Editing a nanobody against a bacterial sigma-70 factor

The target was a bacterial RNA polymerase sigma-70 factor, or possibly one domain of it: MGKEEFKRLFDTHFDAIRRYLYYRCSDTELASDVAQDLFTRIWEKQMDIDPLKDKALLYKMASDMIVSKFRRKKIEMNYAGSIVFTNDDSSVSDQVEYEELARKYSSTLVKMPEKQRTAYMMSREESLKYSEIAERLNISVKAVEKRMAGALELLRRELSI

The starting binder was this nanobody: QVQLVETGGGLVQTGGSLRLSCKASGRTSSIFVMGWFRQAPGKERDFVAKIQVLAGTTTYADSVKGRFTISRDNASNMVYLLMNNLKPEDTAVYYCAAFGLEAPDPLDPNYVDYWGQGTQVTVSS

Predicted structure:
């Protein structure tokens, strides 16, 4: 793979992969590190990856790498981490109610099982259809539906809606 | 239990700009996505833009990317659509839309939970 082809692959997929990893692990720094490591390996090993046809392969490689990083991190460290899904606003009493809802929403996403959170975030933040999520994660549409149903049930319960 | 009210429509020349506003009132805690659709005469309602209420992420139809900007004021439950470089094909009734948590496809008008009354935008040659 030439330098120009690698740059196209990176520009097309790096941010999407980084966001996917963030949806999985809830750790901005880890997600960025794994995404960088993935694309570094693609370059170092001169991997021949088609940016249009090999999306599922990229997600699979990212998945395998973050699983490995979690396993190593747990062995070497005891604990730590939290997500902050925040939006910066500046208004009066309505802002206080918004901030409370936003914190509850973020805490619910942190507590959500990883598979449910990932499917939910890909649907809502990436605007992907269930079939597109299924393709990228190499699972059935029925599996996506089940994960989404679980995510929505948890959100309904925790947000009292 | 949610009411959406649009303002800002009108007549404008090709190349001009308009800013639409939408205020949500009522049980607004049930709103997770707000956005805009439009319906030209004899056509179906088509997606224009949406914004995630809590995350702030925006999405645009290809036909308006780079010309339209959606934004919102979190505290006032206001959503805005700034429309620049308007073209005659942008002529339509513009509808504010809100989606709850359960909407599986926020780009499909059939899944919209709440609609505004619509505001006419007319772009003249």
């Amino acid at each position: 793979m030439g330098k120009e082809e690698f740059k196209r692959l990176f520009d097309t997929h790096f941010d999407a992969i980084r966001r996917y990893l963030y949806y999985r692990c809830s750790d901005t720094e880890l997600a960025s590190d794994v995404a960088q490591d993935l694309f570094t390996r693609i370059w170092e090993k001169q991997m021949d990856i088609d940016p249009l046809k090999d999306k599922a392969l990229l997600y699979k490689m990212a998945s395998d790498m973050i699983v490995s990083k979690f396993r190593r991190k747990k062995i070497e460290m005891n604990y730590a981490g939290s997500i902050v899904f925040t939006n910066d606003d500046s208004s009066v009493s309505d802002q206080v109610e918004y901030e409370e809802l936003a914190r509850k929403y973020s805490s619910t996403l942190v507590k959500m099982p990883e598979k449910q959170r990932t499917a939910y975030m890909m649907s809502r933040e990436e605007s992907l259809k269930y079939s597109e999520i299924a393709e990228r994660l190499n699972i059935s549409v029925k599996a996506v539906e089940k994960r989404m149903a679980g995510a929505l049930e948890l959100l309904r319960r925790e947000l009292s809606i | 239990q949610v009411q959406l009210v649009e303002t800002g429509g009108g007549l404008v020349q090709t190349g001009g700009s308009l800013r639409l506003s939408c205020k949500a009132s009522g049980r607004t805690s049930s709103i997770f996505v707000m956005g805009w659709f439009r319906q030209a005469p004899g056509k179906e309602r088509d997606f224009v833009a949406k914004i995630q209420v809590l995350a702030g992420t925006t999405t645009y139809a290809d036909s308006v990317k780079g010309r339209f900007t959606i934004s919102r004021d979190n505290a006032s439950n206001m959503v805005y659509l700034l429309m620049n470089n308007l073209k005659p094909e942008d002529t339509a009734v513009y509808y504010c839309a809100a989606f709850g948590l359960e909407a599986p496809d926020p780009l499909d008008p059939n899944y919209v939970d709440y609609w505004g009354q619509g505001t006419q935008v007319t772009v003249s040659s």

Nothing here was measured in an experiment; the structures and binding effects were all computed. Residues were numbered sequentially along each chain, without an antibody numbering scheme.

The site was largely helical. On its hydrophobic side, binder L54 in CDR2 lay against target Y98, L101, A102 and Y105, while binder F32 in CDR1 and the binder's own L101 in CDR3 met around target I161. On its polar side, CDR2 and CDR3 hydrogen-bonded to target R124, E125 and S127, and binder E102 formed a salt bridge with target R156. Each step edited the best design so far, which I will call the current lead.

The first step combined F32->L in CDR1 with P104->L in CDR3, and with both in place the binder was predicted to bind far worse. F32 had rested against target Y105, L159 and I161, whereas P104 had only grazed the target. The variant could not be placed reliably. Losing the aromatic ring was a plausible cause, though that edit was never tested alone. The starting design stayed.

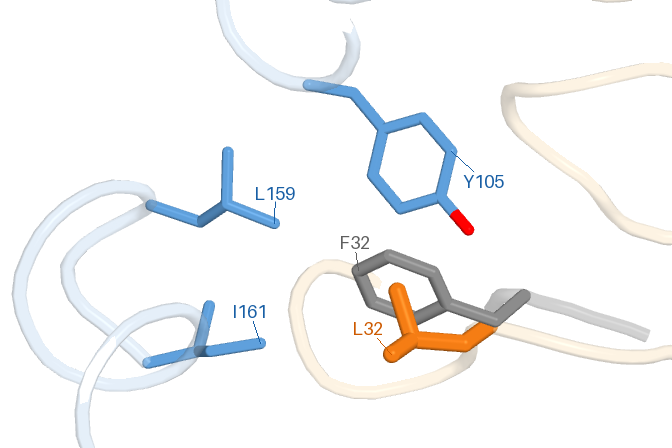
Binder F32->L beside target Y105, L159 and I161, with the old side chain gray, the new one orange and target residues blue. Only one of the repeated predictions is pictured each time, with dashes for its possible hydrogen bonds; the text follows the consensus of the predictions, so the two can differ.

Next came P104->F alone, and modelled engagement was comparable to that of the current lead. The proline had brushed target S123, R124 and Y130, and the new ring settled against Y130. Binder F32, however, lost its contact with target Y105, perhaps cancelling the gain. The edit was not kept.

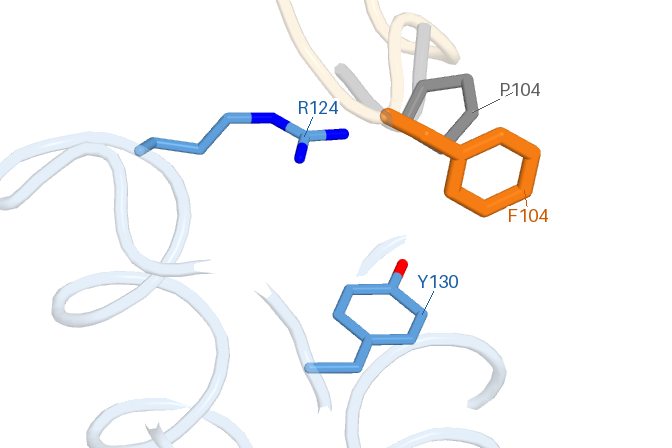
Binder P104->F with target R124 and Y130.

A55->S, in CDR2, was expected to strengthen binding. The alanine had scarcely reached target N87 and E125, while the serine hydrogen-bonded to E125. A hydroxyl offers a carboxylate a donor with little added bulk, which probably explained the gain. This variant became the current lead.

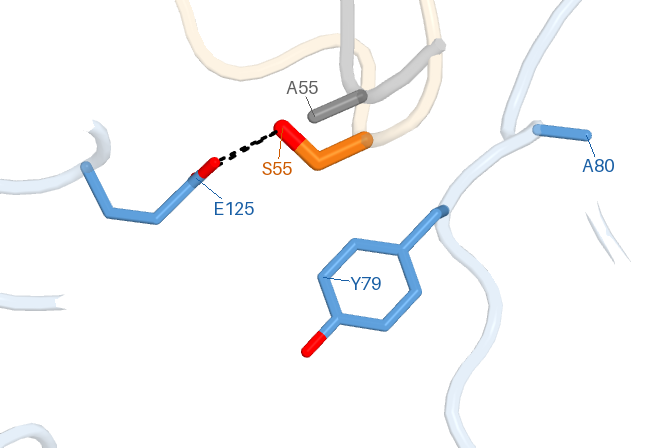
Binder A55->S with target Y79, A80 and E125.

With L107->I in CDR3, the binder was predicted to hold on much as before. Leucine had made glancing contact with target S127, and isoleucine made no lasting contact, so there was apparently little to lose. L107 stayed.

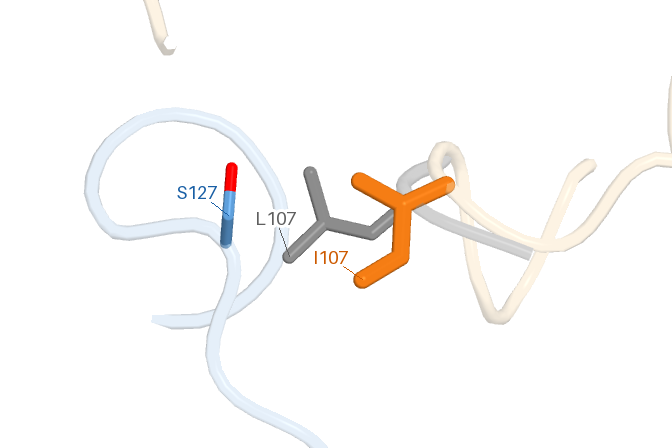
Binder L107->I with target S127.

Computed affinity after Q52->M, in CDR2, was essentially unchanged. Glutamine had hydrogen-bonded to the backbone of target R124. Methionine leaned against that arginine instead, while binder K50 picked up a bond to its backbone and binder L101 lost contact with target Y120. The exchange seemed roughly even, and Q52 remained.

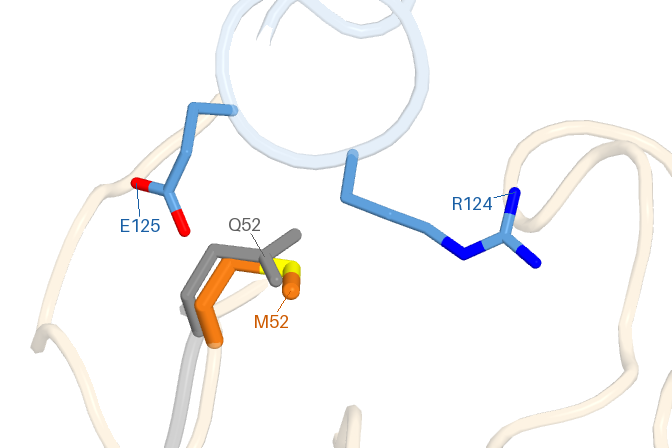
Binder Q52->M with target R124 and E125.

In the L101->N variant, predicted binding was about as strong as in the current lead. This CDR3 leucine had nestled among target Y120, L152, L155, R156 and I161, with its backbone bonded to R124. Asparagine merely skimmed R124 and R156. The pose shifted, and binder E102 and A103 lost their bonds to target R156 and R124, respectively. In apparent compensation, binder P104 made a backbone hydrogen bond with target Y130, and binder D105 a salt bridge with target K129. The edit was not adopted.

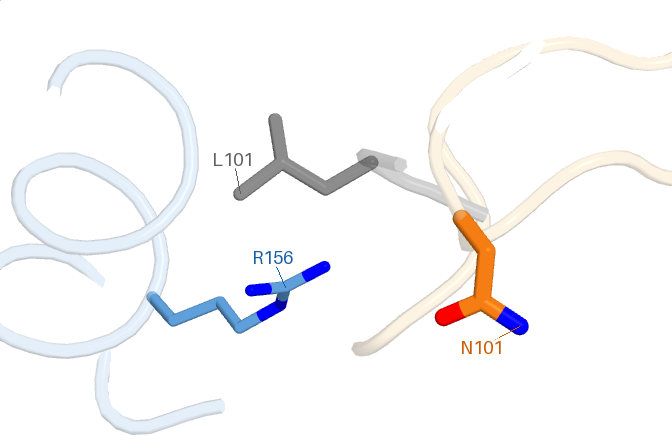
Binder L101->N near target R156, with the old binder laid onto the new pose.

With L101->Q in place, the binder again bound about the same in the prediction. Glutamine kept the backbone bond to target R124 and the contact with L152, and added a side-chain hydrogen bond to R124. The pose shifted and the same E102 and A103 bonds went, but binder E102 and P104 bonded to target Y130, and binder D105 met target K129. A neutral amide thus seemed tolerable through rearrangement. The current lead kept its leucine.

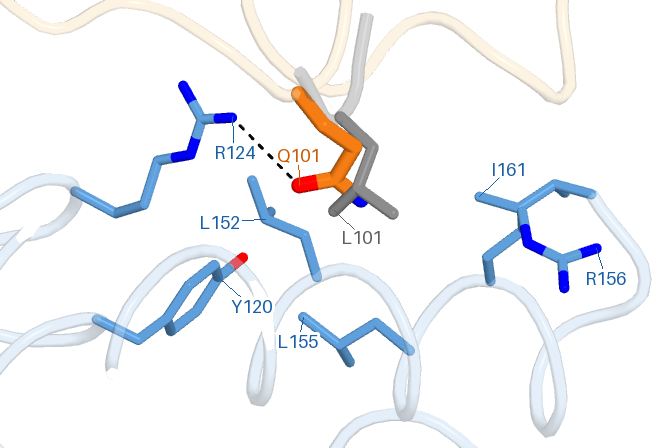
Binder L101->Q with target Y120, R124, L152, L155, R156 and I161.

The following step paired L54->N in CDR2 with D105->A in CDR3, and modelled engagement was greatly reduced. L54 had covered target Y98, L101, A102 and Y105, while D105 had only brushed target K129. No dependable pose emerged. A polar amide on that hydrophobic patch was the likelier problem, but the edits were not separated, and both were dropped.

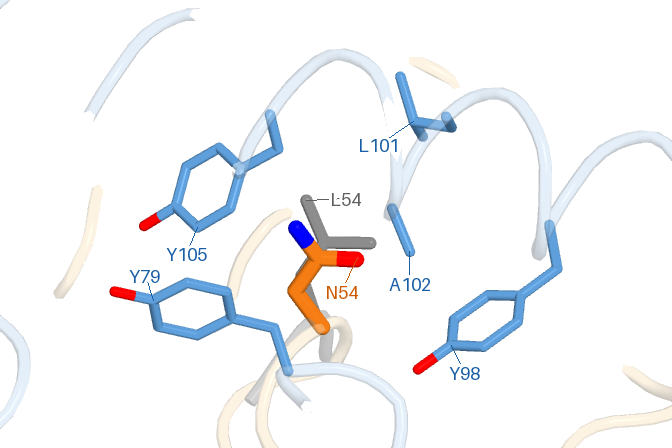
Binder L54->N, laid onto the earlier design's pose, with target Y98, L101, A102 and Y105.

T57->K, in CDR2, was expected to weaken binding. Threonine had hydrogen-bonded to target E125, and lysine, despite its opposite charge, only lay against that glutamate. Binder D105 gained contact with target K129, while binder L101 lost target I161. A nearby charge was apparently no substitute for a well-placed hydroxyl, and T57 stayed.

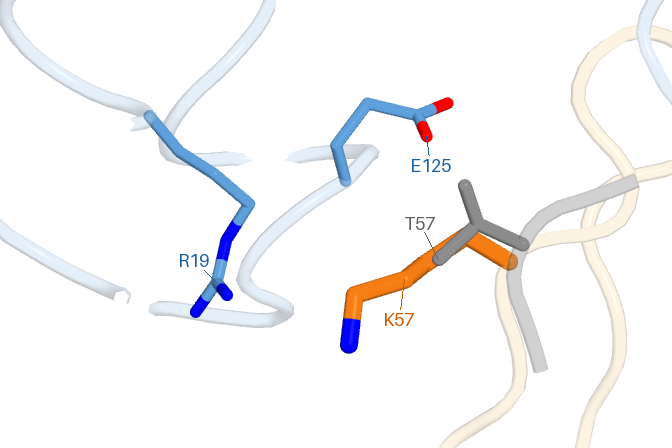
Binder T57->K with target R19 and E125.

With Q52->Y in CDR2 and E102->D in CDR3, the binder was predicted to bind far less avidly. Tyrosine kept the bond to the backbone of target R124 and added packing there, and aspartate kept the salt bridge with target R156. Binder L101 lost contact with target Y120, but the contacts did not explain so large a drop. Neither edit was kept.

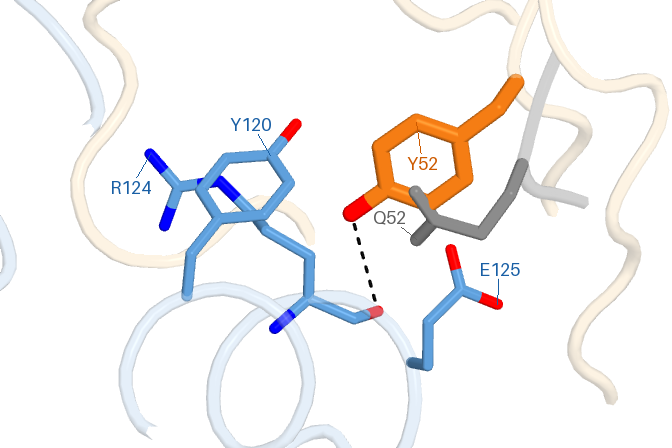
Binder Q52->Y with target Y120, R124 and E125.

Computed affinity after L101->E, in CDR3, was sharply reduced. The leucine's contacts around target L152, L155 and I161 gave way to no trustworthy pose at all. Since the similarly sized glutamine had been tolerated, the likely trouble was a negative charge in a largely hydrophobic pocket, even with arginines nearby. The edit was discarded.

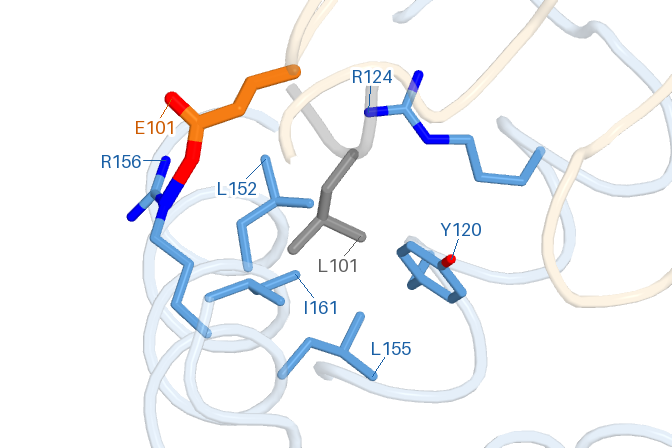
Binder L101->E with target Y120, R124, L152, L155, R156 and I161.

In the L54->D variant, predicted binding was far weaker than in the current lead. Leucine had sat on target Y98, L101, A102 and Y105, and with aspartate the binder could not be positioned with confidence. Stripping water from a carboxylate is costly, and this patch presumably offered nothing in return. L54 remained.

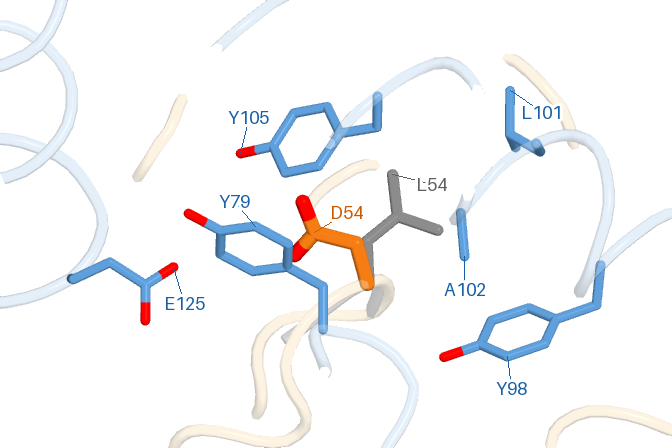
Binder L54->D, laid onto the earlier design's pose, with target Y98, L101, A102 and Y105.

With T57->N in place, the binder was modelled as binding worse. Asparagine hydrogen-bonded to target E125 as threonine had, and reached its backbone too. Binder K50 gained a bond to the backbone of target R124, while binder L101 lost target Y120. These contacts gave no clear reason for the decline, and threonine was retained.

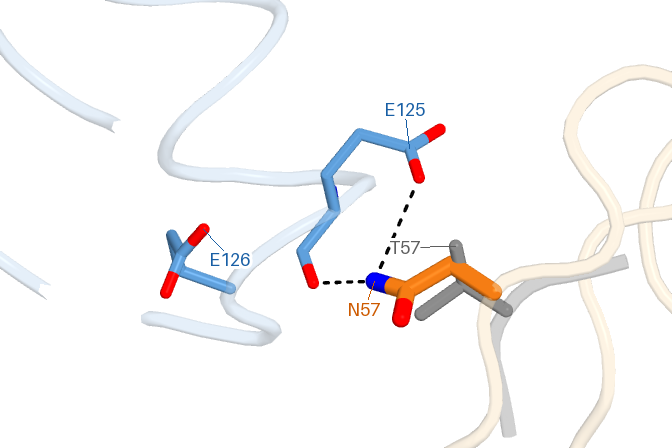
Binder T57->N with target E125 and E126.

Then K50->Y in CDR2 came with L101->S in CDR3, and predicted engagement fell steeply. K50 had hydrogen-bonded to target S127, and L101 had filled the pocket by target L152 and L155. The variant found no convincing pose. A bulky ring at the first position, an underfilled pocket at the second, or both could have been responsible. The pair was dropped.

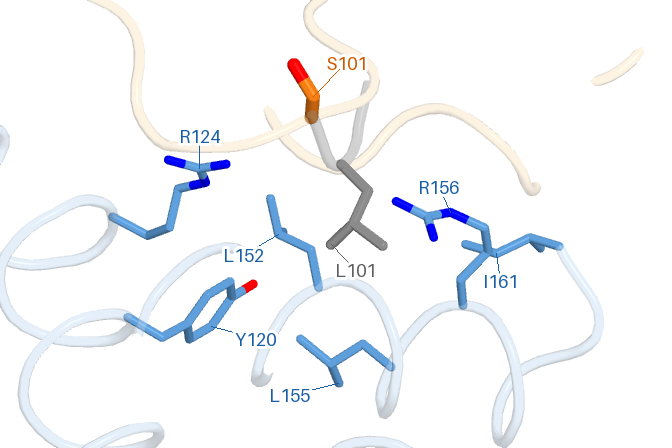
Binder L101->S, laid onto the earlier design's pose, with target Y120, R124, L152, L155, R156 and I161.

S55->L, in CDR2, was expected to weaken binding. Leucine pressed against target Y105 and E125 but gave up serine's hydrogen bond to E125. Binder Q52 also switched its bond from the backbone of target R124 to target Y105, with binder K50 taking its place. Added packing seemingly did not repay the lost hydroxyl, and S55 stayed.

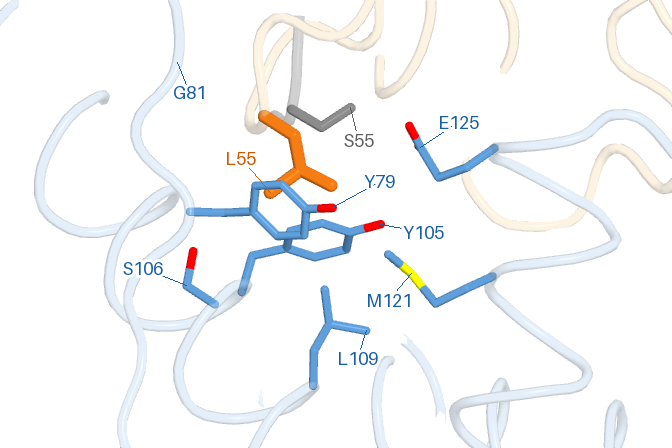
Binder S55->L with target residues including Y105, M121 and E125.

With S55->D and L101->V together, the binder was predicted to hold the target far less tightly. S55 had bonded to target E125 and L101 had occupied its pocket, but the variant had no reliable pose to compare. Aspartate may have repelled E125, and the shorter, branched valine may have fitted poorly. Neither was isolated, and neither was kept.

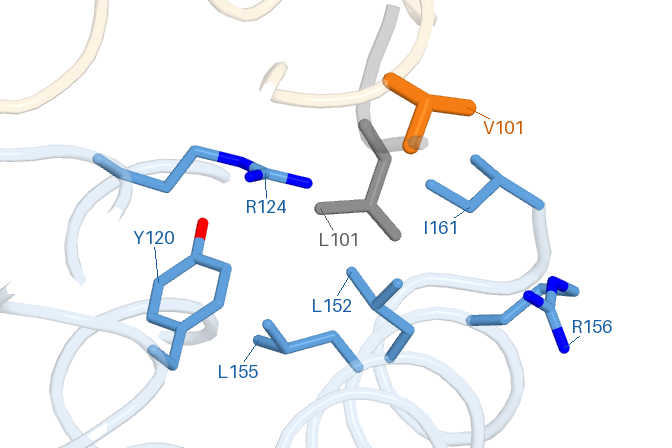
Binder L101->V, laid onto the earlier design's pose, with target Y120, R124, L152, L155, R156 and I161.

Computed affinity after G56->A in CDR2 and P104->A in CDR3 was about unchanged. Position 56 made no persistent contact either way, and A104 grazed target R124 and Y130 much as proline had. Both side chains appeared peripheral, and the current lead stood.

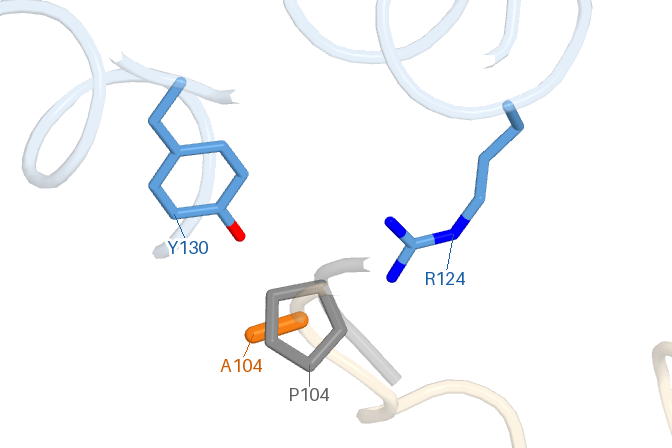
Binder P104->A with target R124 and Y130.

In the variant with V33->T in CDR1 and Q52->E in CDR2, predicted binding was stronger than in the current lead. Valine had made no stable contact, whereas threonine hydrogen-bonded to target R124. Glutamate replaced glutamine's bond to the R124 backbone with packing and a salt bridge to that arginine. The pose shifted: binder G100 and P104 gained backbone bonds to target R124 and Y130, respectively, and binder D105 met target K129. Binder L101 lost target R156, and binder A103 lost its bond to R124. Surrounding the arginine with complementary partners plausibly helped, though neither edit could be credited alone. Both were kept.

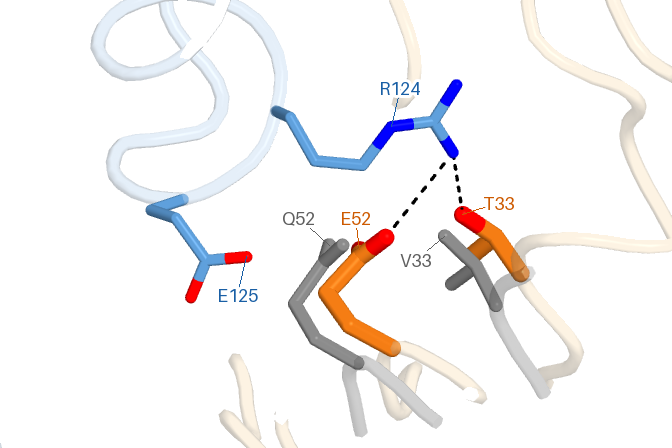
Binder Q52->E and V33->T with target R124 and E125.

That variant was the best design overall, carrying V33->T, Q52->E and A55->S: QVQLVETGGGLVQTGGSLRLSCKASGRTSSIFTMGWFRQAPGKERDFVAKIEVLSGTTTYADSVKGRFTISRDNASNMVYLLMNNLKPEDTAVYYCAAFGLEAPDPLDPNYVDYWGQGTQVTVSS

It was predicted to bind far better than the starting nanobody, with moderate confidence in its modelled interface.

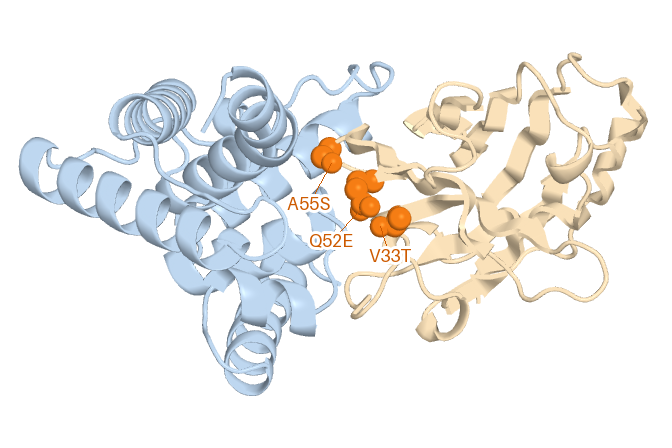
The whole final complex, with the target pale blue, the binder pale orange and side chains that differ from the start as orange spheres.

So what did this target want from a binder? On the hydrophobic side, the predictions favored leucine at binder position 54, against target Y98, L101 and Y105. They also supported keeping binder F32 against target L159 and I161, though only on the evidence of a paired edit. Binder position 101 suited leucine, near target L152, L155 and I161, but accepted a neutral amide with a shift in pose.

On the polar side, they favored small hydroxyl side chains, binder S55 and T57, facing target E125, and binder T33 and E52 together around target R124. The best design also retained binder K50 and T59 on target S127, and binder E102 on target R156.

The predictions argued against negative charge at binder positions 54 and 101, and against trading the hydroxyls at 55 and 57 for larger side chains. Extra contacts alone did not ensure better predicted binding; the gains came with polar partners matched to the target's charged residues.